Side-chain choices for an antibody against a NIPSNAP domain-containing protein

How does an antibody hold a surface where acidic, basic and oily side chains lie close together? Charged groups give up water reluctantly, and a side chain that suits one neighbour may repel the next. That is the problem posed by this largely helical site on a NIPSNAP domain-containing protein from Sphingomonadales.

The target sequence is: MIFLKAEIAINPGHLEAMLELLETRIFPIMETKGRWRLVGCFVQRTGRLNTIVDLWEMDDYADFAATYAAFREQPDYPEIRVLLDTYVETETLTFMEARGGLIARRENDLWT

The starting antibody's heavy-chain and light-chain variable domains are: VH: QVQLVQSGAEVKKPGASVKVSCKGSGYDFTDYPMHWVRQAPGQRLEWIGEINPRWGRTKYNQKFKGRVTLTVDISASTAYMELSSLRSEDTAVYYCARDLYINSNSALDIWGQGTLVTVSS VL: DVVMTQSPLSLPVTPGEPASISCRSSQSLSFGSSFTRLNWYLQKPGQSPQLLIYGASKRFSGVPDRFSGSGSGTDFTLKISRVEAEDVGVYYCMQHRLRSATFGQGTKVEIK

A model of the two together, with the target as the first chain:
Amino acid sequence: MIFLKAEIAINPGHLEAMLELLETRIFPIMETKGRWRLVGCFVQRTGRLNTIVDLWEMDDYADFAATYAAFREQPDYPEIRVLLDTYVETETLTFMEARGGLIARRENDLWT
Amino acid sequence: QVQLVQSGAEVKKPGASVKVSCKGSGYDFTDYPMHWVRQAPGQRLEWIGEINPRWGRTKYNQKFKGRVTLTVDISASTAYMELSSLRSEDTAVYYCARDLYINSNSALDIWGQGTLVTVSS
Amino acid sequence: DVVMTQSPLSLPVTPGEPASISCRSSQSLSFGSSFTRLNWYLQKPGQSPQLLIYGASKRFSGVPDRFSGSGSGTDFTLKISRVEAEDVGVYYCMQHRLRSATFGQGTKVEIK
Repeated sequence: MIFLKAEIAINPGHLEAMLELLETRIFPIMETKGRWRLVGCFVQRTGRLNTIVDLWEMDDYADFAATYAAFREQPDYPEIRVLLDTYVETETLTFMEARGGLIARRENDLWT
Repeated sequence: QVQLVQSGAEVKKPGASVKVSCKGSGYDFTDYPMHWVRQAPGQRLEWIGEINPRWGRTKYNQKFKGRVTLTVDISASTAYMELSSLRSEDTAVYYCARDLYINSNSALDIWGQGTLVTVSS
Repeated sequence: DVVMTQSPLSLPVTPGEPASISCRSSQSLSFGSSFTRLNWYLQKPGQSPQLLIYGASKRFSGVPDRFSGSGSGTDFTLKISRVEAEDVGVYYCMQHRLRSATFGQGTKVEIK
């Protein structure tokens, strides 16, 4: 089991639009058509402002590759890509491993 | 080929619980969300909730939150809906439906045959 | 909280004639040109519902081309260009904004 942190710096004026795109399209695609589980989505209130942090859980690096391929193959991916190119300034992807007793529990309501 | 087969009709007393099963066949059960929808006699369709079978992630219609529980048994390719504290107004046909999820749309492409739940005193 | 309102609630038709069903939502269901959260279902007498149209205008596989959907924002229409006897039943529009769903009241289509 590995974790992916996506740090997404957002172009000015696009934060709410990006959050809506994530919630309504990207997060459901990753969990439904791919193999990633959303642990949380956060907006930084200090440090680099106007920045979203997504934390994902997956079984291994093959799950990353398979999920990214499934995302690119969605019929609406070209439209999503145009929106991402407009909203996102930079994105940093960091893979992480859990340390001793820190594995997130599974809950039915994680999306609420 | 792709089918959802539901458990049989149930008659319950007010205050009891009911658990309806929905077995999927002919497809990979974990690739598609499962929805539950009911229809009281002469009434419109009413959405109850959905479950992602891979993660067990659920979303409920607020009307039913606290009384409904959606679960899956992946090894049996079966979804379950349990409704507690039954009332006479819960008398309805209960459907399971598979979500194709295409173009970011929840498109319910395959429906079970429906399960009549009758709540009578 | 999205309220779906269908019109008419009863629609007697003559076979071979066109039919038109209106659906109005209390909130916009459109997010861009191809992202509209409105579906149409037909429930024939004694049967489970079946999908006709998704994304406001996309015909589901196997649905005859006499069925067409249109509209955006809050106003949507299902048209049947030439009604056949097998088209009788109750037609429902459904919204699924933000992963919740609400059905319209239904429109009962029946032969005069």

All structures and outcomes here are computed predictions, plausible but unverified by measurement. Numbering runs sequentially along each chain and follows no antibody scheme. Each variant is made from, and compared with, the best design so far, called the reference.

Heavy-chain Tyr101, in CDR-H3, lies against target Pro28, Ile29, Thr32 and Lys33, and its backbone hydrogen-bonds to that lysine. Would Tyr101→Phe strengthen the antibody's grip? Yes, predicted binding strengthens greatly, and this variant becomes the reference. Phenylalanine touches the same residues, although the backbone bond is lost. The ring probably supplies what this largely nonpolar patch needs, while the hydroxyl may be costly to bury.

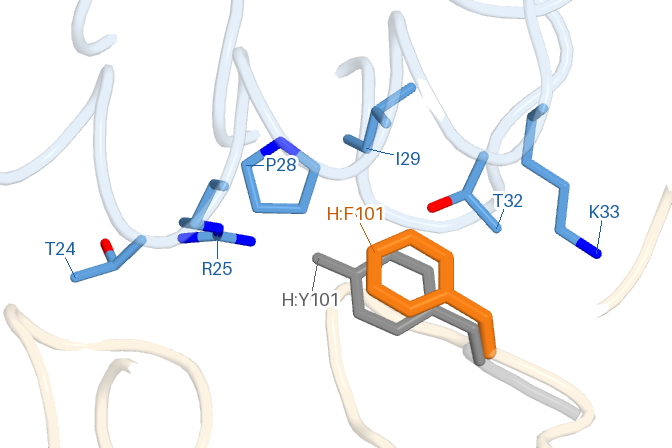
Heavy-chain Tyr101→Phe, with the old side chain in gray, the new one in orange, and target residues including Pro28, Ile29, Thr32 and Lys33 in blue. Only one of the repeated predictions is pictured each time, with dashes for its possible hydrogen bonds; only those that persist from model to model count as bonds in the text.

Heavy-chain Arg57, in CDR-H2, forms a salt bridge with target Glu31 and hydrogen-bonds to the backbone of target Leu38, but sits near the like charge of target Arg37. Does Arg57→Tyr undermine what the reference does well? Yes, severely, according to the prediction. Tyrosine rests against target Arg37 and makes neither polar link, while heavy-chain Trp55 loses some contacts too. Those links apparently outweigh any repulsion between the arginines.

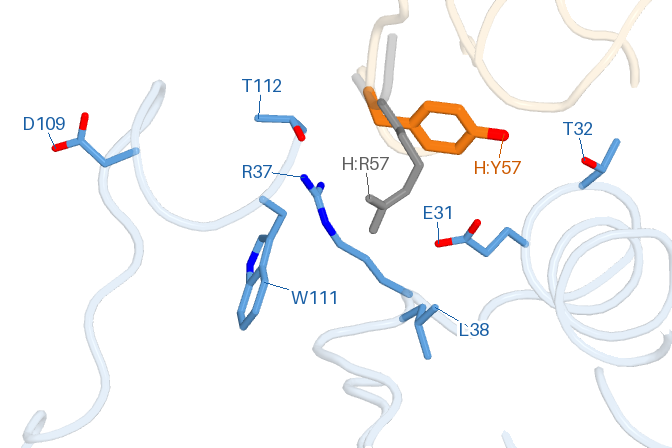
Heavy-chain Arg57→Tyr beside target Glu31, Arg37 and Leu38.

Heavy-chain Tyr32, in CDR-H1, has no lasting target contact, while light-chain Leu98, in CDR-L3, touches target Glu23. What does heavy-chain Tyr32→Phe + light-chain Leu98→His mean for binding? Predicted binding is essentially unaltered, and neither replacement is kept. Phenylalanine also stays out of steady contact, and histidine reaches target Thr24 as well as Glu23, with no evident benefit.

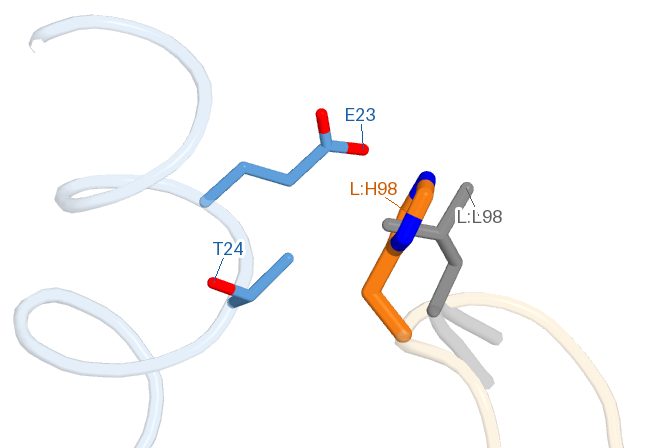
Light-chain Leu98→His beside target Glu23 and Thr24.

Heavy-chain Trp55, in CDR-H2, covers target Glu31, Arg35, Trp36 and Arg37 and hydrogen-bonds to the Trp36 backbone. Light-chain Ser34, in CDR-L1, hydrogen-bonds to target Arg25 and Glu79. Would you expect heavy-chain Trp55→Tyr + light-chain Ser34→Lys to destabilise the complex? Yes, it is likely destabilised, so the reference stands. Tyrosine bonds to the target Arg35 backbone but covers only Arg35 and Arg37, and lysine merely grazes target Glu79. Either the smaller ring or the lost serine bonds could be responsible.

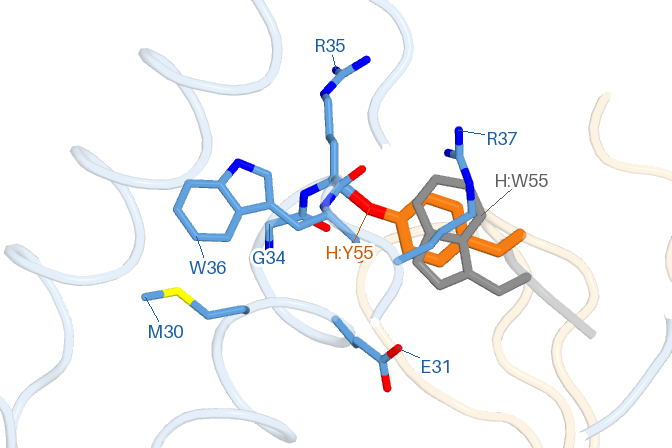
Heavy-chain Trp55→Tyr beside target Glu31, Arg35, Trp36 and Arg37.

Heavy-chain Pro33, in CDR-H1, rests on target Thr32, and light-chain Leu98 on target Glu23. Would heavy-chain Pro33→Ile + light-chain Leu98→Asn tighten the grip? Yes, modelled binding strengthens, and both replacements enter the reference. Isoleucine only brushes Thr32, while asparagine hydrogen-bonds to Glu23. Among other shifts, light-chain Arg37 trades a bond to the target Thr24 backbone for a salt bridge with target Glu20. An amide plausibly suits an acidic neighbour better than leucine does, but neither replacement can be credited alone.

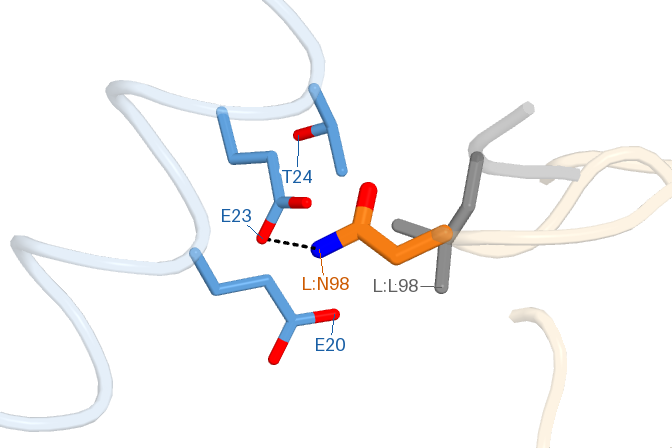
Light-chain Leu98→Asn beside target Glu20, Glu23 and Thr24.

Heavy-chain Ser104, in CDR-H3, hydrogen-bonds to target Arg25 and Asp76, as light-chain Asn98 does to target Glu23. Does heavy-chain Ser104→Gly + light-chain Asn98→Tyr undermine the reference? Yes, the prediction is far worse, and the pair is dropped. The antibody cannot be placed reliably, so its new contacts are unknown. Glycine removes a bonding hydroxyl and may loosen the loop, though the bulky tyrosine could also contribute.

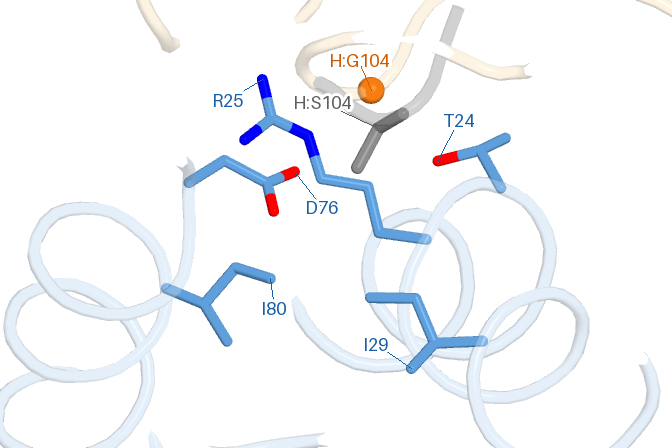
Heavy-chain Ser104→Gly with target Arg25, Ile29 and Asp76.

Heavy-chain Ser104 thus keeps its bonds to target Arg25 and Asp76, whereas light-chain Gly32, in CDR-L1, has no regular partner. What is the consequence of heavy-chain Ser104→Gln + light-chain Gly32→Arg? Predicted binding is greatly reduced, and neither is carried forward. Again no dependable arrangement emerges. Glutamine may be too long to reproduce serine's bonds, or the light-chain loop may need glycine's flexibility.

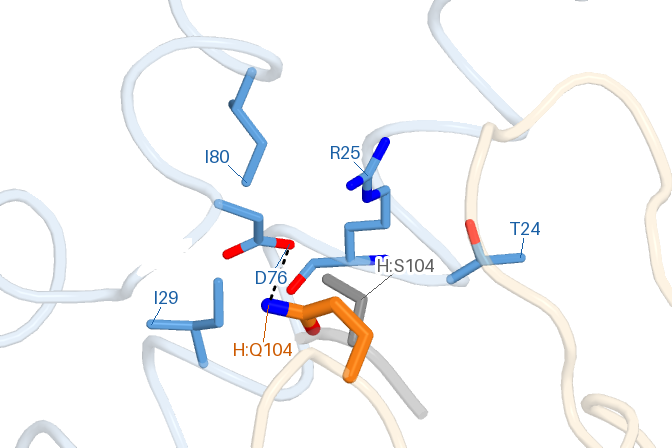
Heavy-chain Ser104→Gln with target Arg25, Asp76 and Ile80.

Heavy-chain Ile33 makes only glancing contact with target Thr32. Would you expect Ile33→Tyr to destabilise the complex? Yes, it is likely much less stable, so isoleucine stays. Tyrosine lies against Thr32 and hydrogen-bonds to target Glu31, but the antibody shifts, and heavy-chain Trp55, Phe101 and Ser104 each lose an interaction. The large ring seems to gain its local contacts by displacing more valuable ones.

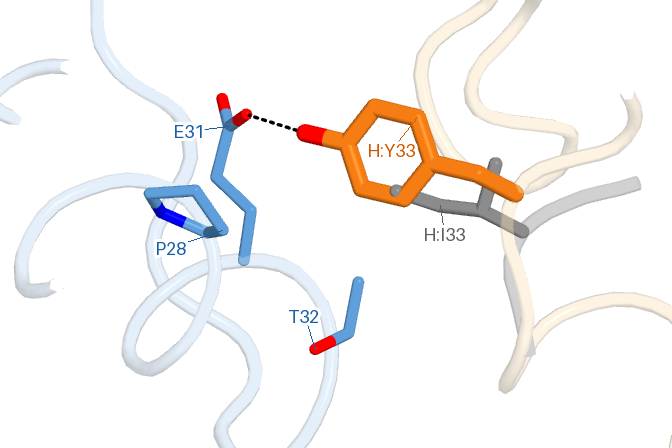
Heavy-chain Ile33→Tyr beside target Pro28, Glu31 and Thr32.

Light-chain Ser33, in CDR-L1, scarcely reaches target Glu79, and light-chain Asn98 hydrogen-bonds to target Glu23. Would Ser33→Asp + Asn98→Arg strengthen the grip? No, computed binding stays roughly where it is, and the reference is unchanged. Aspartate forms a salt bridge with target Arg25, and arginine with target Glu20 and Glu23. However, the aspartate sits near negative Glu79, and CDR-H3 loses backbone hydrogen bonds. These costs, along with stripping water from the new charges, may cancel the gains.

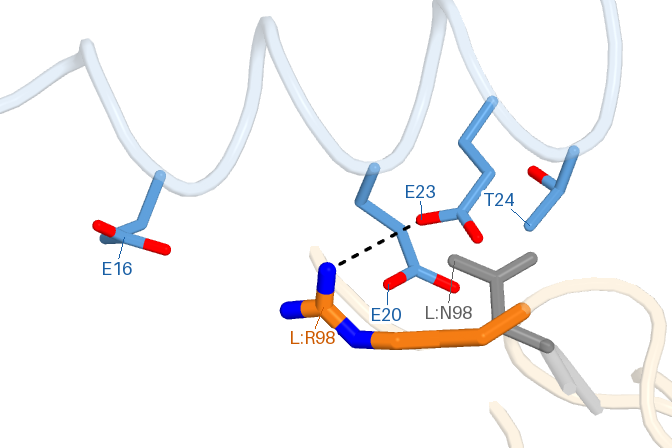
Light-chain Asn98→Arg beside target Glu16, Glu20, Glu23 and Thr24.

Does heavy-chain Ser104→Arg, replacing only the serine that bonds to target Arg25 and Asp76, undermine the reference? Yes, predicted binding suffers badly, and serine is retained. There is no trustworthy bound structure to inspect, but a long positive side chain could crowd the site and repel Arg25. Together with the glycine and glutamine variants, this suggests a need for a small hydrogen-bonding residue.

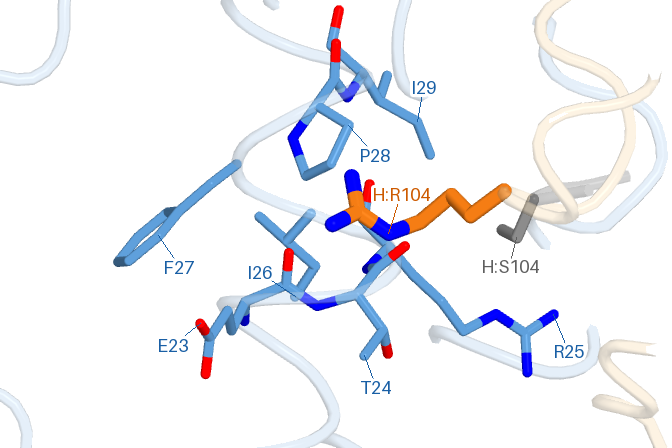
Heavy-chain Ser104→Arg, laid onto the reference's pose, with target Thr24, Arg25, Pro28 and Ile29.

Light-chain Phe35, in CDR-L1, leans on target Arg25. How does Phe35→Tyr affect binding? It is predicted to be about the same, so phenylalanine remains. Tyrosine leans on the same arginine, which suggests that the ring does the work and the hydroxyl adds little.

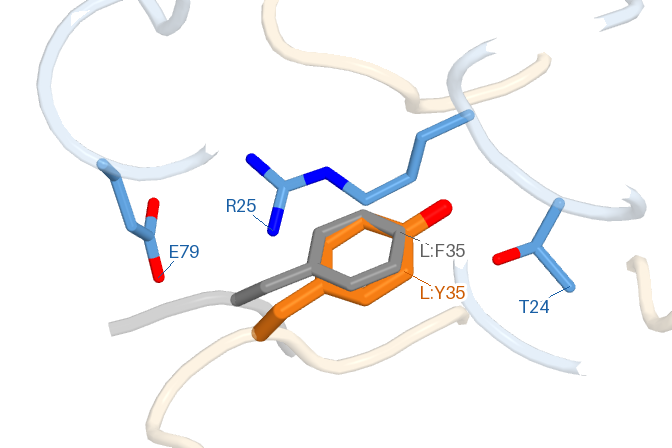
Light-chain Phe35→Tyr beside target Thr24, Arg25 and Glu79.

Heavy-chain Arg57 still links target Glu31 and the Leu38 backbone. Would you expect Arg57→Leu to destabilise the complex? Yes, a large loss of stability is predicted, and the variant is set aside. Leucine touches only target Arg37, and heavy-chain Arg54 and Trp55 lose hydrogen bonds to the target backbone. A nonpolar side chain cannot replace the salt bridge, which may also steady the surrounding loop.

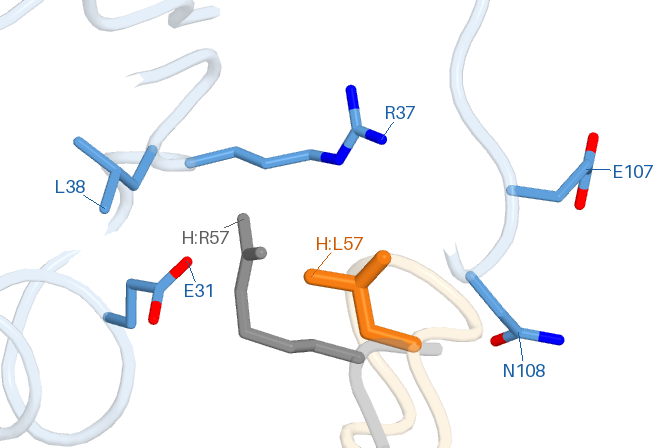
Heavy-chain Arg57→Leu beside target Glu31, Arg37 and Leu38.

Would heavy-chain Arg57→His, replacing that same partner of target Glu31 and Leu38, strengthen the grip? No, the modelled grip weakens, though less than with leucine, and arginine stays. Histidine also settles against target Arg37 and makes neither polar link. It is polar, but shorter and usually uncharged, so this position probably needs arginine's reach and charge.

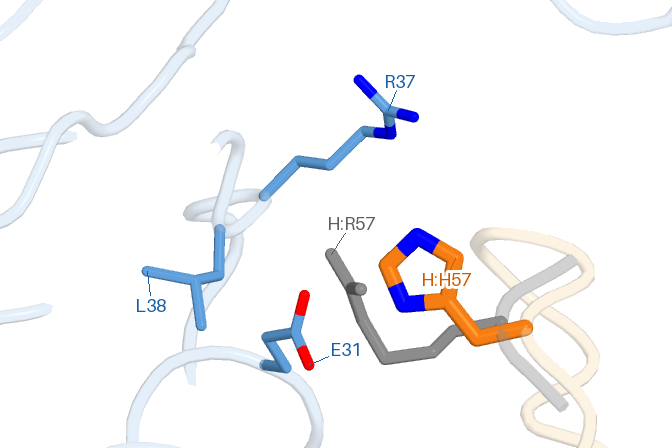
Heavy-chain Arg57→His beside target Glu31, Arg37 and Leu38.

Light-chain Arg37, in CDR-L1, forms a salt bridge with target Glu20. Does light-chain Arg37→Tyr undermine the reference? No, it is predicted to build on it, and this variant becomes the reference. Tyrosine lies against target Glu20 and Thr24 and hydrogen-bonds to both. Light-chain Arg97 takes over the salt bridge and light-chain Arg99 meets target Glu23, although CDR-H3 loses backbone bonds. The likely advantage is a closer fit to the helix that still leaves Glu20 a charged partner.

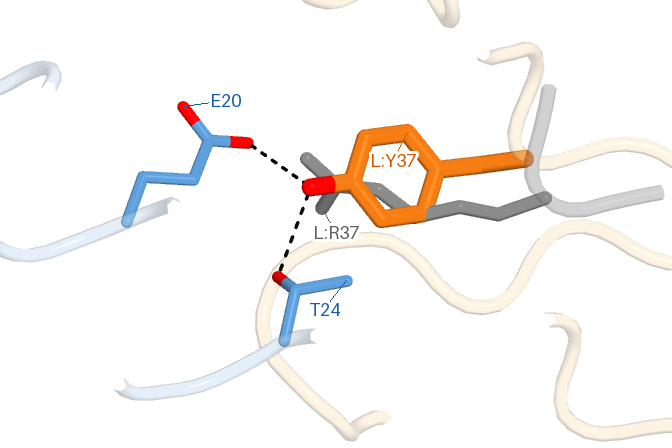
Light-chain Arg37→Tyr beside target Glu20 and Thr24.

Light-chain Phe31, in CDR-L1, spans target Ala17, Glu20 and Leu21. What does Phe31→Leu do to binding? Predicted binding is reduced, so phenylalanine is kept. Leucine reaches only target Leu21, and heavy-chain Ser104 loses its bond to target Arg25. Being oily appears insufficient here without the breadth of the ring.

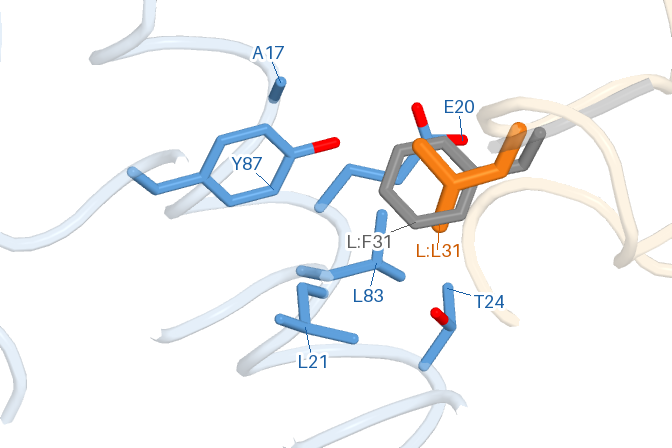
Light-chain Phe31→Leu beside target Ala17, Glu20 and Leu21.

Light-chain Ser34 hydrogen-bonds to target Glu79. Would you expect Ser34→Asn to destabilise the complex? No, stability likely stays about the same, and the reference stands. Asparagine touches Glu79 without the hydrogen bond, implying that this bond matters little or that the new contact compensates.

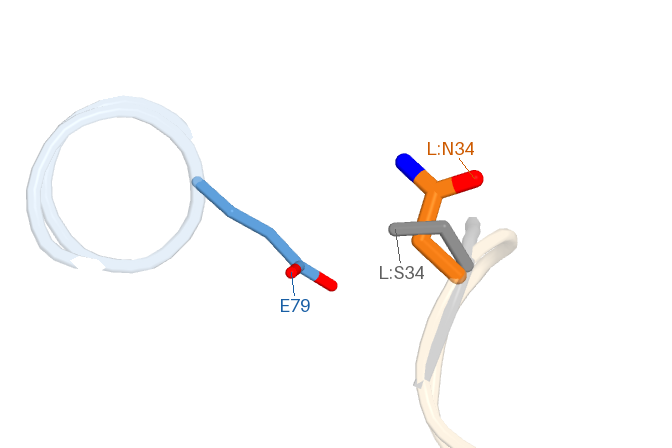
Light-chain Ser34→Asn beside target Glu79.

Which design comes out best overall? It carries heavy-chain Pro33→Ile + Tyr101→Phe and light-chain Arg37→Tyr + Leu98→Asn. It is predicted to bind far better than the starting antibody, and its interface is modelled with confidence.

Its sequence is: VH: QVQLVQSGAEVKKPGASVKVSCKGSGYDFTDYIMHWVRQAPGQRLEWIGEINPRWGRTKYNQKFKGRVTLTVDISASTAYMELSSLRSEDTAVYYCARDLFINSNSALDIWGQGTLVTVSS VL: DVVMTQSPLSLPVTPGEPASISCRSSQSLSFGSSFTYLNWYLQKPGQSPQLLIYGASKRFSGVPDRFSGSGSGTDFTLKISRVEAEDVGVYYCMQHRNRSATFGQGTKVEIK

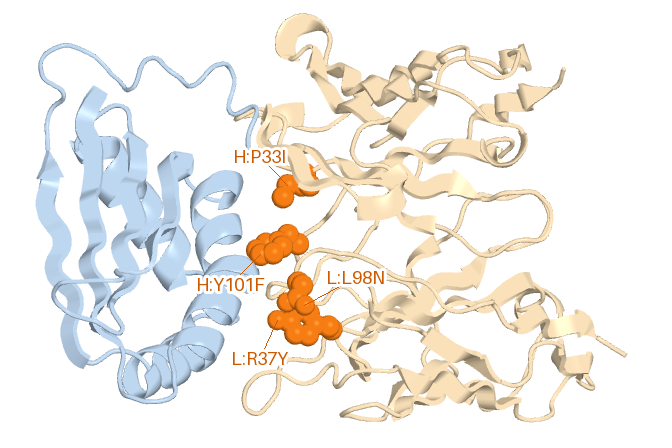
The whole final complex, with the target in pale blue, the antibody in pale orange and the side chains that differ from the start as orange spheres.

What, then, does this target want from a binder? On the heavy chain, the predictions favor a ring without a hydroxyl at position 101, against target Pro28 and Ile29, and a small hydrogen-bonding serine at 104, against target Arg25 and Asp76. They favor arginine at 57 to reach target Glu31 and the Leu38 backbone. Heavy-chain Trp55 covers target Glu31 and Arg35 through Arg37 and looks worth keeping, although it is never replaced alone.

On the light chain, the predictions favor aromatic side chains along the target helix from Ala17 to Arg25: phenylalanine at 31, a hydrogen-bonding tyrosine at 37, and either of those at 35, with light-chain Arg97 balancing target Glu20. Light-chain position 34 accepts serine or asparagine, and 98 appears fairly tolerant, though it changes only in paired replacements.

The predictions argue against replacing heavy-chain Arg57 or Ser104, putting a large ring at heavy-chain position 33, or shrinking light-chain Phe31. They also caution against adding a salt bridge or hydrogen bond for its own sake, since a local gain can be offset by what the other loops lose.